The target is UPF0235 protein A2078_10635, from bacteria.

Target sequence: MNRQKSKTADTCTLSVRIQPRASKNEISVMEDGGLKIRLTAPPVDGAANEALIRFLADTFSVTRSQVEIVSGHTSKNKIVRIEGISNGQVEEMLNRVPGRAKKLSHR

Starting minibinder: SELRRFVGSLSPEEYRLFRNLAVAGENPADLREHMRARIPSEKRIFERLVRKVGRRGAMRLIREMAREIGAGNRRADAEEEAEEAAQ

This is the structural model for those sequences.
């Protein structure tokens, strides 16, 4: 009998703001705690959305099927759900990127 | 203000979830998409807000927060463009 529960179905939700037509793909943390994601893809929803999914999958080492845009398909502001990773793990990975993480969430 | 008092009562995790609702609530279509995703923790924050200020009040606060986020985004974008042009 398997006593050890399978890995938790950790799920992360991220609010992101995309900036298409950028010079490179890049992720940074905004002052209010949201994520800014620069994408080289053009500002056409299908292309930008596909590039966002691919970039996040690569960045967080998950498969593209684990990344889902859950709202904002036609907006620069999107909510993305990522299966298999927690918000805490995302924060740890982003702390390795040089940048200023504001603790706006501690209010 | 009512928004600041509510936000001030949130833990860091609760604030993140409320911010997600505000981003999704920028327009009705995005909010509908978000509510269909059935994120339980965000639903609980929304229900807490509804208990405190009613459903209409909850939607008002969400949209007010969305406007503040949007204003900040526009300012940040303008600053980035100015720095790039000065390069």
């Amino acid at each position: 009998m398997n006593r050890q529960k399978s890995k938790t179905a950790d799920t992360c939700t991220l609010s992101v703001r995309i900036q298409p037509r950028a010079s490179k793909n890049e992720i940074s943390v905004m002052e209010d705690g949201g994520l800014k994601i620069r994408l080289t893809a053009p500002p056409v929803d299908g292309a930008a959305n596909e590039a966002l999914i691919r970039f996040l999958a690569d960045t967080f080492s998950v498969t593209r099927s684990q990344v889902e845009i859950v709202s904002g398909h036609t907006s620069k502001n999107k909510i993305v759900r990522i299966e298999g990773i927690s918000n805490g793990q995302v924060e740890e990975m982003l702390n390795r990127v040089p940048g200023r993480a504001k603790k706006l969430s501690h209010r | 203000s009512e928004l600041r008092r509510f936000v001030g009562s949130l833990s860091p995790e609760e604030y993140r979830l409320f911010r997600n609702l505000a981003v999704a609530g920028e327009n009705p279509a995005d909010l509908r998409e978000h509510m269909r995703a059935r994120i339980p923790s965000e639903k609980r924050i929304f229900e807490r807000l509804v208990r405190k200020v009613g459903r209409r009040g909850a939607m008002r606060l969400i949209r007010e927060m969305a406007r503040e986020i949007g204003a900040g985004n526009r300012r940040a974008d303008a600053e980035e463009e100015a720095e790039e042009a000065a390069q």

Nothing here was tested in the lab: the structures and the effects on binding are all a model's predictions.

Round 1 changed the binder's Leu10 to Glu and Ile39 to Gln, and the result was predicted to bind worse. Both were loop residues: Leu10 had no lasting contact with the target, while Ile39 rested against the target's Thr13. The mutant could not be placed reliably, so neither mutation could be singled out, and the starting sequence remained the working design.

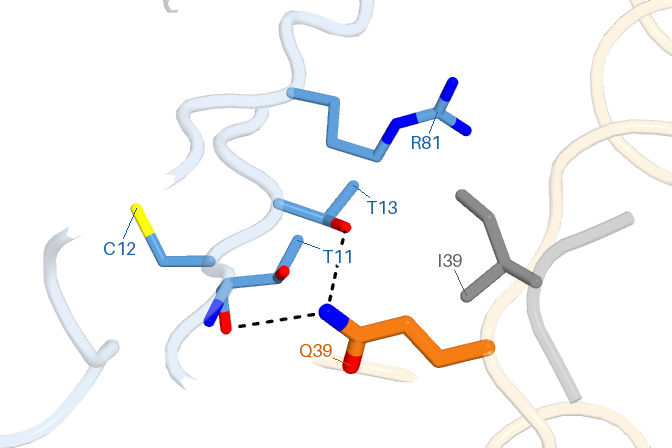
Binder Ile39 to Gln, with the old side chain in gray, the new one in orange and the target's Thr11, Cys12, Thr13 and Arg81 in blue. Each close-up shows one of several predicted models, with close polar atoms joined by dashes; only those that persist from model to model count as bonds in the text.

In round 2, Glu26 to Leu and His34 to Phe were predicted to be highly advantageous. On the binder's second helix, Glu26 had made no regular contact, whereas Leu26 lay against the target's Asn77. On the third helix, Phe34 kept the histidine's contact with target Ile79 and also reached Val70 and Ser71. A nonpolar ring plausibly suited that valine and isoleucine better, though the credit belonged to the pair. Both mutations entered the working design.

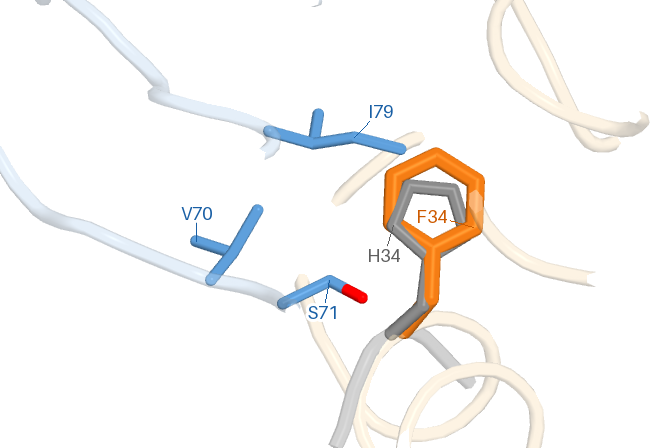
Binder His34 to Phe, with the target's Val70, Ser71 and Ile79.

Round 3 tried Arg19 to Glu with Glu80 to Leu, a pair predicted to bind far worse. Arg19 had formed a hydrogen bond to the target's Ser15 and a salt bridge to its Asp32. Glutamate lost both and put a negative charge beside that aspartate. Leu80 still touched target Gln19 but gave up the salt bridge to target Lys36. Either broken charge pair could have mattered.

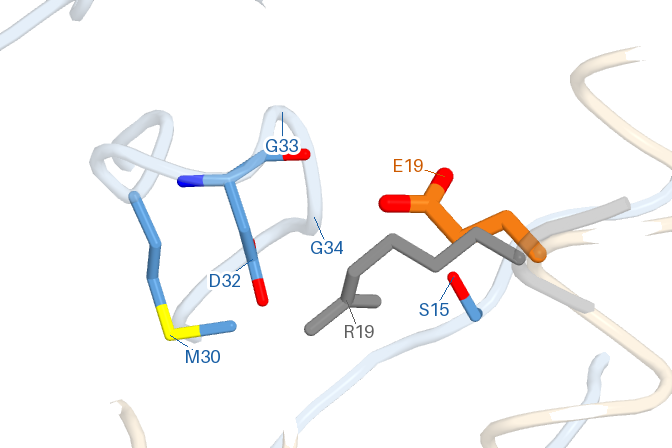
Binder Arg19 to Glu, near the target's Ser15, Asp32 and Gly34.

Arg4 to Leu and Arg19 to Pro, in round 4, were predicted to be damaging. Position 4 stayed clear of the target, while Pro19 kept none of the arginine's contacts, and the binder's Tyr15 and Asn20 lost hydrogen bonds too. Proline lacks the backbone NH that a helix relies on, making it the likelier cause.

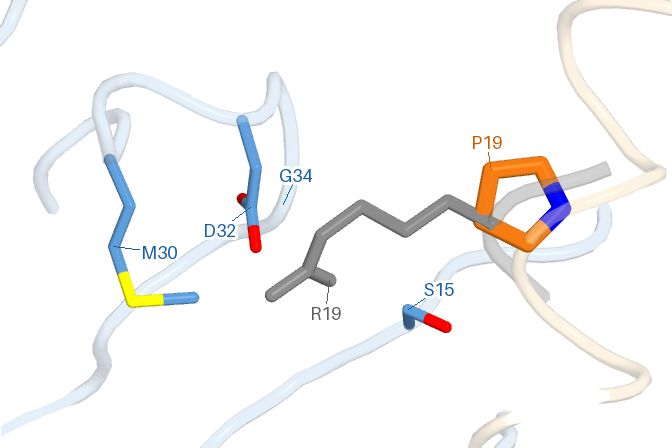
Binder Arg19 to Pro, with the target's Ser15, Met30, Asp32 and Gly34.

Round 5 brought Asn20 to Met and Glu84 to Ala, which were predicted to be tolerated but were not kept. Asn20 had hydrogen-bonded to the target's Thr13 and Ser15, and methionine instead leaned on its Thr13 and Ile79. New packing may have made up for the lost polar bonds. Position 84 was outside the interface in both forms.

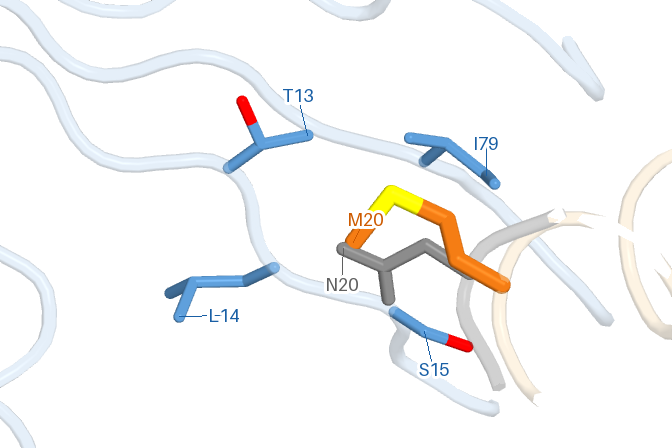
Binder Asn20 to Met, beside the target's Thr13, Leu14, Ser15 and Ile79.

With Leu26 to Ile and Ala85 to Gly, the round 6 variant was predicted to bind better and became the working design. Ile26 met the target's Asn77 as leucine had, and position 85 engaged nothing before or after. Elsewhere, binder Asp30 settled against target Gly72, while binder Arg16 lost a salt bridge to target Glu91. These mixed shifts did not clearly explain the gain.

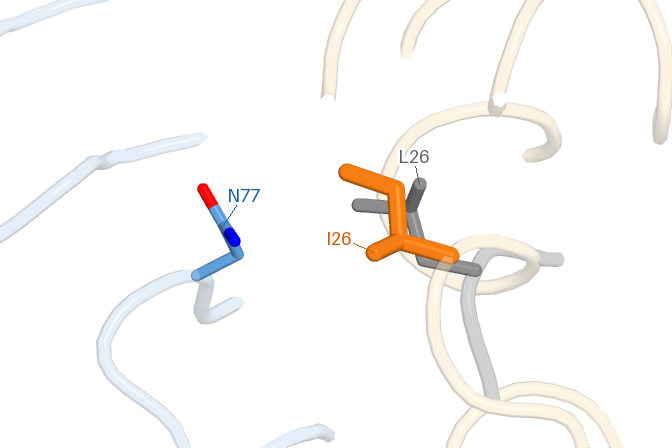
Binder Leu26 to Ile, with the target's Asn77.

Round 7 combined Arg38 to Lys with Glu42 to Phe and was predicted to be severely damaging. Arg38, in a loop, had made a backbone hydrogen bond to the target's Arg81, despite their like charges, and a salt bridge to its Glu83. Lysine held neither. Phe42 still touched target Thr13 but could not hydrogen-bond to it as glutamate had. Polar contacts disappeared at both sites, so the blame could not be divided.

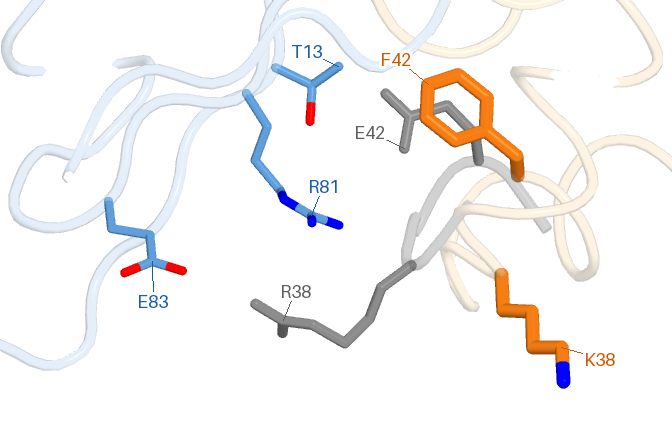
Binder Arg38 to Lys and Glu42 to Phe, with the target's Thr13, Arg81 and Glu83.

The lone mutation of round 8, Glu33 to Arg, gave a design predicted to bind far worse. Glu33 had lain against the target's Ser71 and hydrogen-bonded to its His73 and the backbone of its Gly72. Arginine found no stable partner, and binder Asp30 also let go of target Ser71, Gly72 and Ser75. The longer, positive side chain seemed to unsettle this whole stretch of the interface.

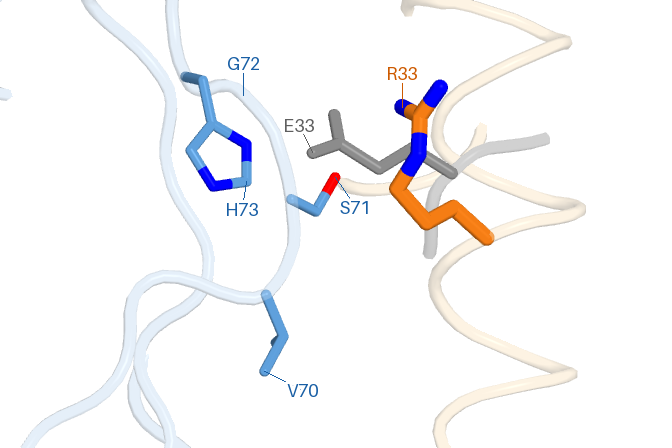
Binder Glu33 to Arg, alongside the target's Val70, Ser71, Gly72 and His73.

In round 9, Asn20 to Lys was predicted to be strongly damaging. Lysine still contacted the target's Thr13 and Ile79 but lost the hydrogen bond to its Ser15. Binder Arg16 also parted from target Asn87, and binder Phe34 from target Val70. Methionine had given up the Ser15 bond without evident cost, so the trouble was more probably a charge placed beside the nonpolar Ile79.

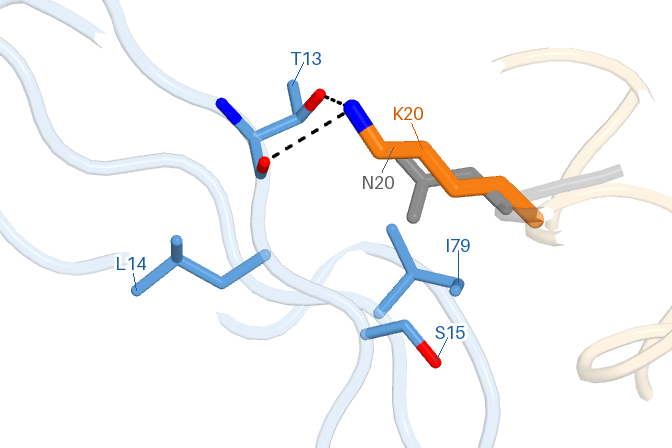
Binder Asn20 to Lys, with the target's Thr13, Leu14, Ser15 and Ile79.

Round 10 changed Arg38 to Leu, and the design was predicted to bind far better. Leucine only grazed the target's Arg81, giving up both the backbone hydrogen bond there and the salt bridge to target Glu83. But it also removed a positive charge from beside Arg81, and that relief may have outweighed the losses. Contacts shifted further off as well, with binder Arg16 regaining its salt bridge to target Glu91. Leu38 joined the working design.

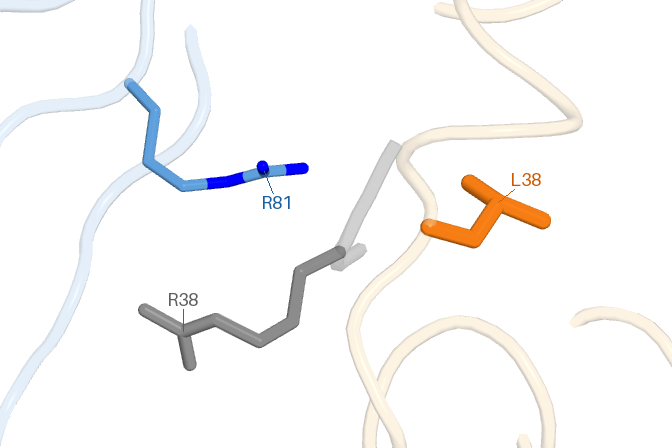
Binder Arg38 to Leu beside the target's Arg81, with the old binder overlaid on the new pose.

Arg16 to Tyr and Ile39 to Gln followed in round 11 and were predicted to be damaging. Tyr16 stayed against the target's Asn87 and added a hydrogen bond to the backbone of its Thr13, but a neutral ring could not replace the salt bridge to Glu91. Gln39 kept the isoleucine's contact with target Arg81 and lost the one with Thr11. Either loss might have been responsible.

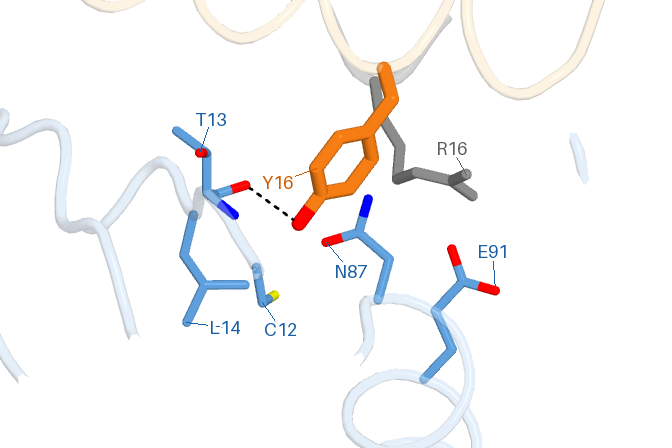
Binder Arg16 to Tyr, near the target's Thr13, Asn87 and Glu91.

Round 12 paired Tyr15 to Asn with Asn20 to Thr, and the variant was predicted to bind worse. Tyr15 had rested on the target's Asp32 and hydrogen-bonded to its backbone, which the shorter asparagine apparently could not reach. Thr20 retained contact with target Ile79 but no hydrogen bonds to Thr13 or Ser15, and unlike methionine it added no packing in return.

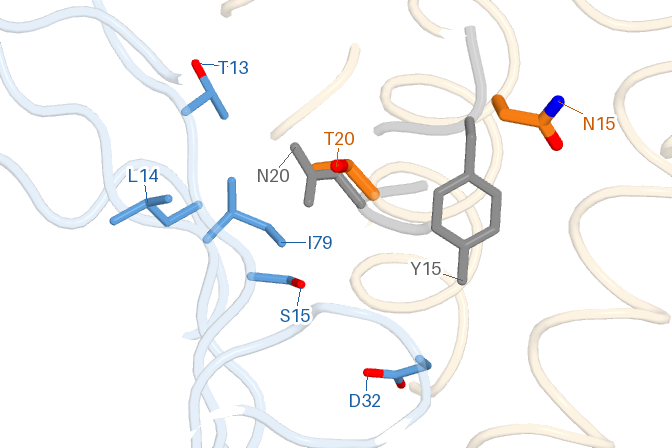
Binder Asn20 to Thr and Tyr15 to Asn, with the target's Thr13, Ser15, Asp32 and Ile79.

In round 13, Arg5 to Gly and Gly72 to Asn were predicted to be tolerated. Neither position held on to the target before or after, which fit the neutral result. The working design stayed as it was.

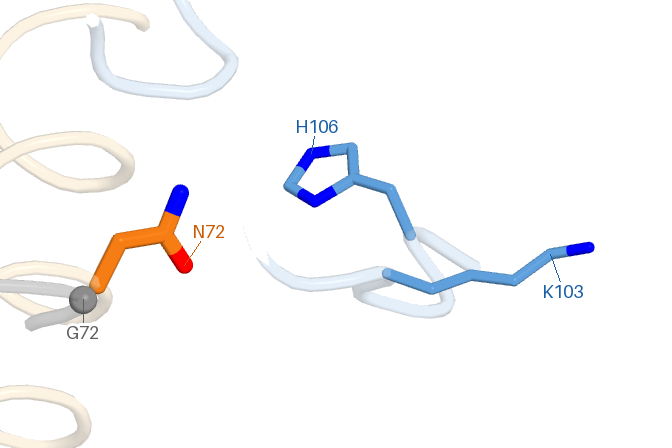
Binder Gly72 to Asn, with the target's Lys103 and His106.

Round 14, Ala76 to Asp, left predicted binding about the same and was not carried forward. At this spot on the binder's fifth helix, neither alanine nor aspartate had a consistent partner on the target.

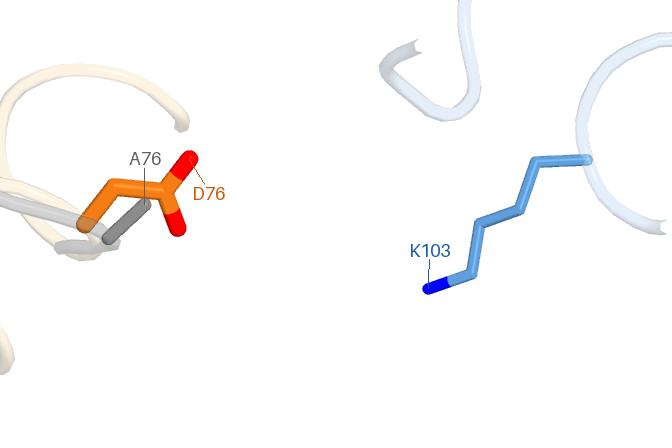
Binder Ala76 to Asp, with the target's Lys103.

Round 15 tried Ile26 to Leu and Phe34 to Leu, which were predicted to be tolerated but were not adopted. Position 26 still met the target's Asn77. Phe34 had spanned target Thr13, Val70 and Ile79, whereas Leu34 reached only Ile79. This suggested that a nonpolar side chain over Ile79 mattered more than the ring's full reach.

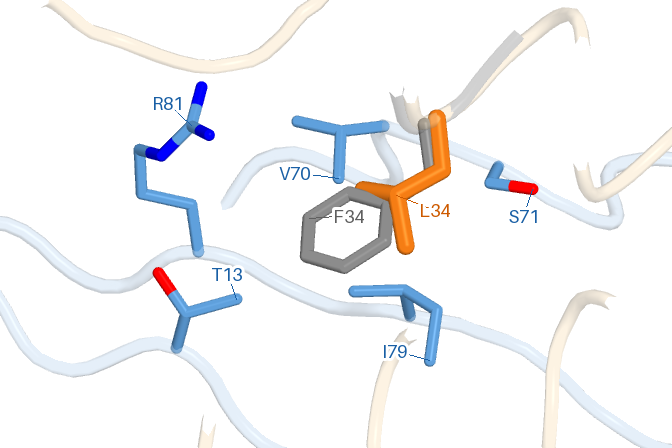
Binder Phe34 to Leu, among the target's Thr13, Val70 and Ile79.

Ile26 to His and Asp30 to Leu, in round 16, were predicted to be damaging. His26 still touched the target's Asn77, and Leu30 preserved both the backbone hydrogen bond to its Ser71 and the contact with its Gly72. Binder Ala24 slipped off target Ile79, but that had happened harmlessly in round 15, so the contacts left this result unexplained.

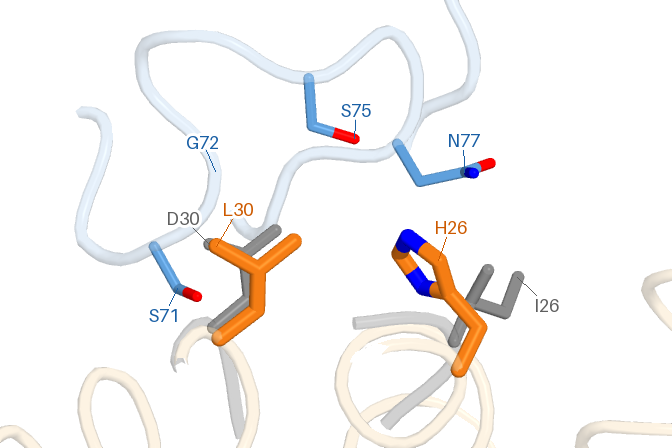
Binder Asp30 to Leu and Ile26 to His, with the target's Ser71, Gly72, Ser75 and Asn77.

Round 17 changed Glu33 to Ala, which was predicted to be tolerated and left the working design unchanged. By now Glu33 merely lay against the target's Ser71, without its earlier hydrogen bonds, and alanine brushed target Val70 and Ser71. Although the background had changed since round 8, this hinted that arginine's charge or bulk had done more harm than the loss of glutamate.

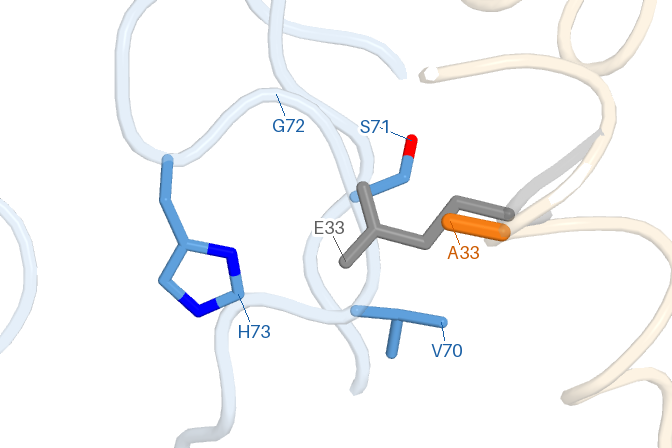
Binder Glu33 to Ala, with the target's Val70, Ser71, Gly72 and His73.

The best design overall came from round 10. Relative to the start it carried Glu26 to Ile, His34 to Phe, Arg38 to Leu and Ala85 to Gly, and it was predicted to bind far better, with a confidently modelled interface.

Final sequence: SELRRFVGSLSPEEYRLFRNLAVAGINPADLREFMRALIPSEKRIFERLVRKVGRRGAMRLIREMAREIGAGNRRADAEEEAEEGAQ

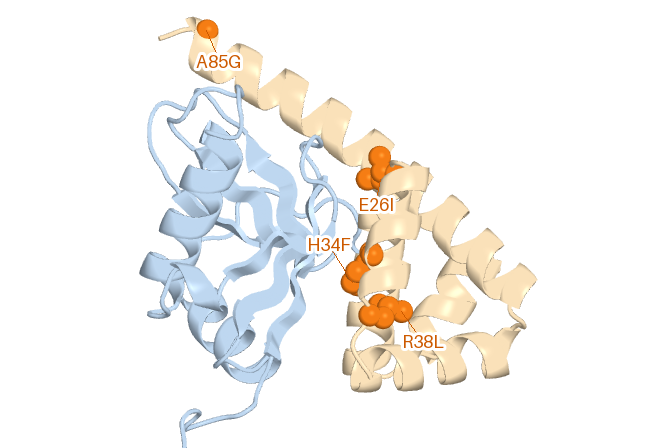
The final complex, with the target in pale blue, the binder in pale orange and the side chains that differ from the start as orange spheres.

For this target, the predictions favor nonpolar cover over its Ile79, supplied by binder Val23, Ala24 and either Phe or Leu at 34, with Ile or Leu at 26 against the target's Asn77. Binder position 20 suits a neutral residue that engages well, whether Asn hydrogen-bonding to target Thr13 and Ser15 or Met packing against Thr13 and Ile79.

Around that center, they favor binder Tyr15 and Arg19 near target Asp32, Arg16 opposite target Glu91, and acidic Asp77 and Glu80 facing target Lys36. Near the target's Arg81, the preferred binder residues are an uncharged Leu38, a nonpolar Ile39 and an acidic Glu42. Binder position 33 can be small, and positions 5, 72, 76 and 84 appear permissive.

The predictions argue most directly against Lys at binder position 20 and Arg at 33 or 38. Paired mutations also caution against Glu or Pro at 19, Gln at 39, and shortening Tyr15.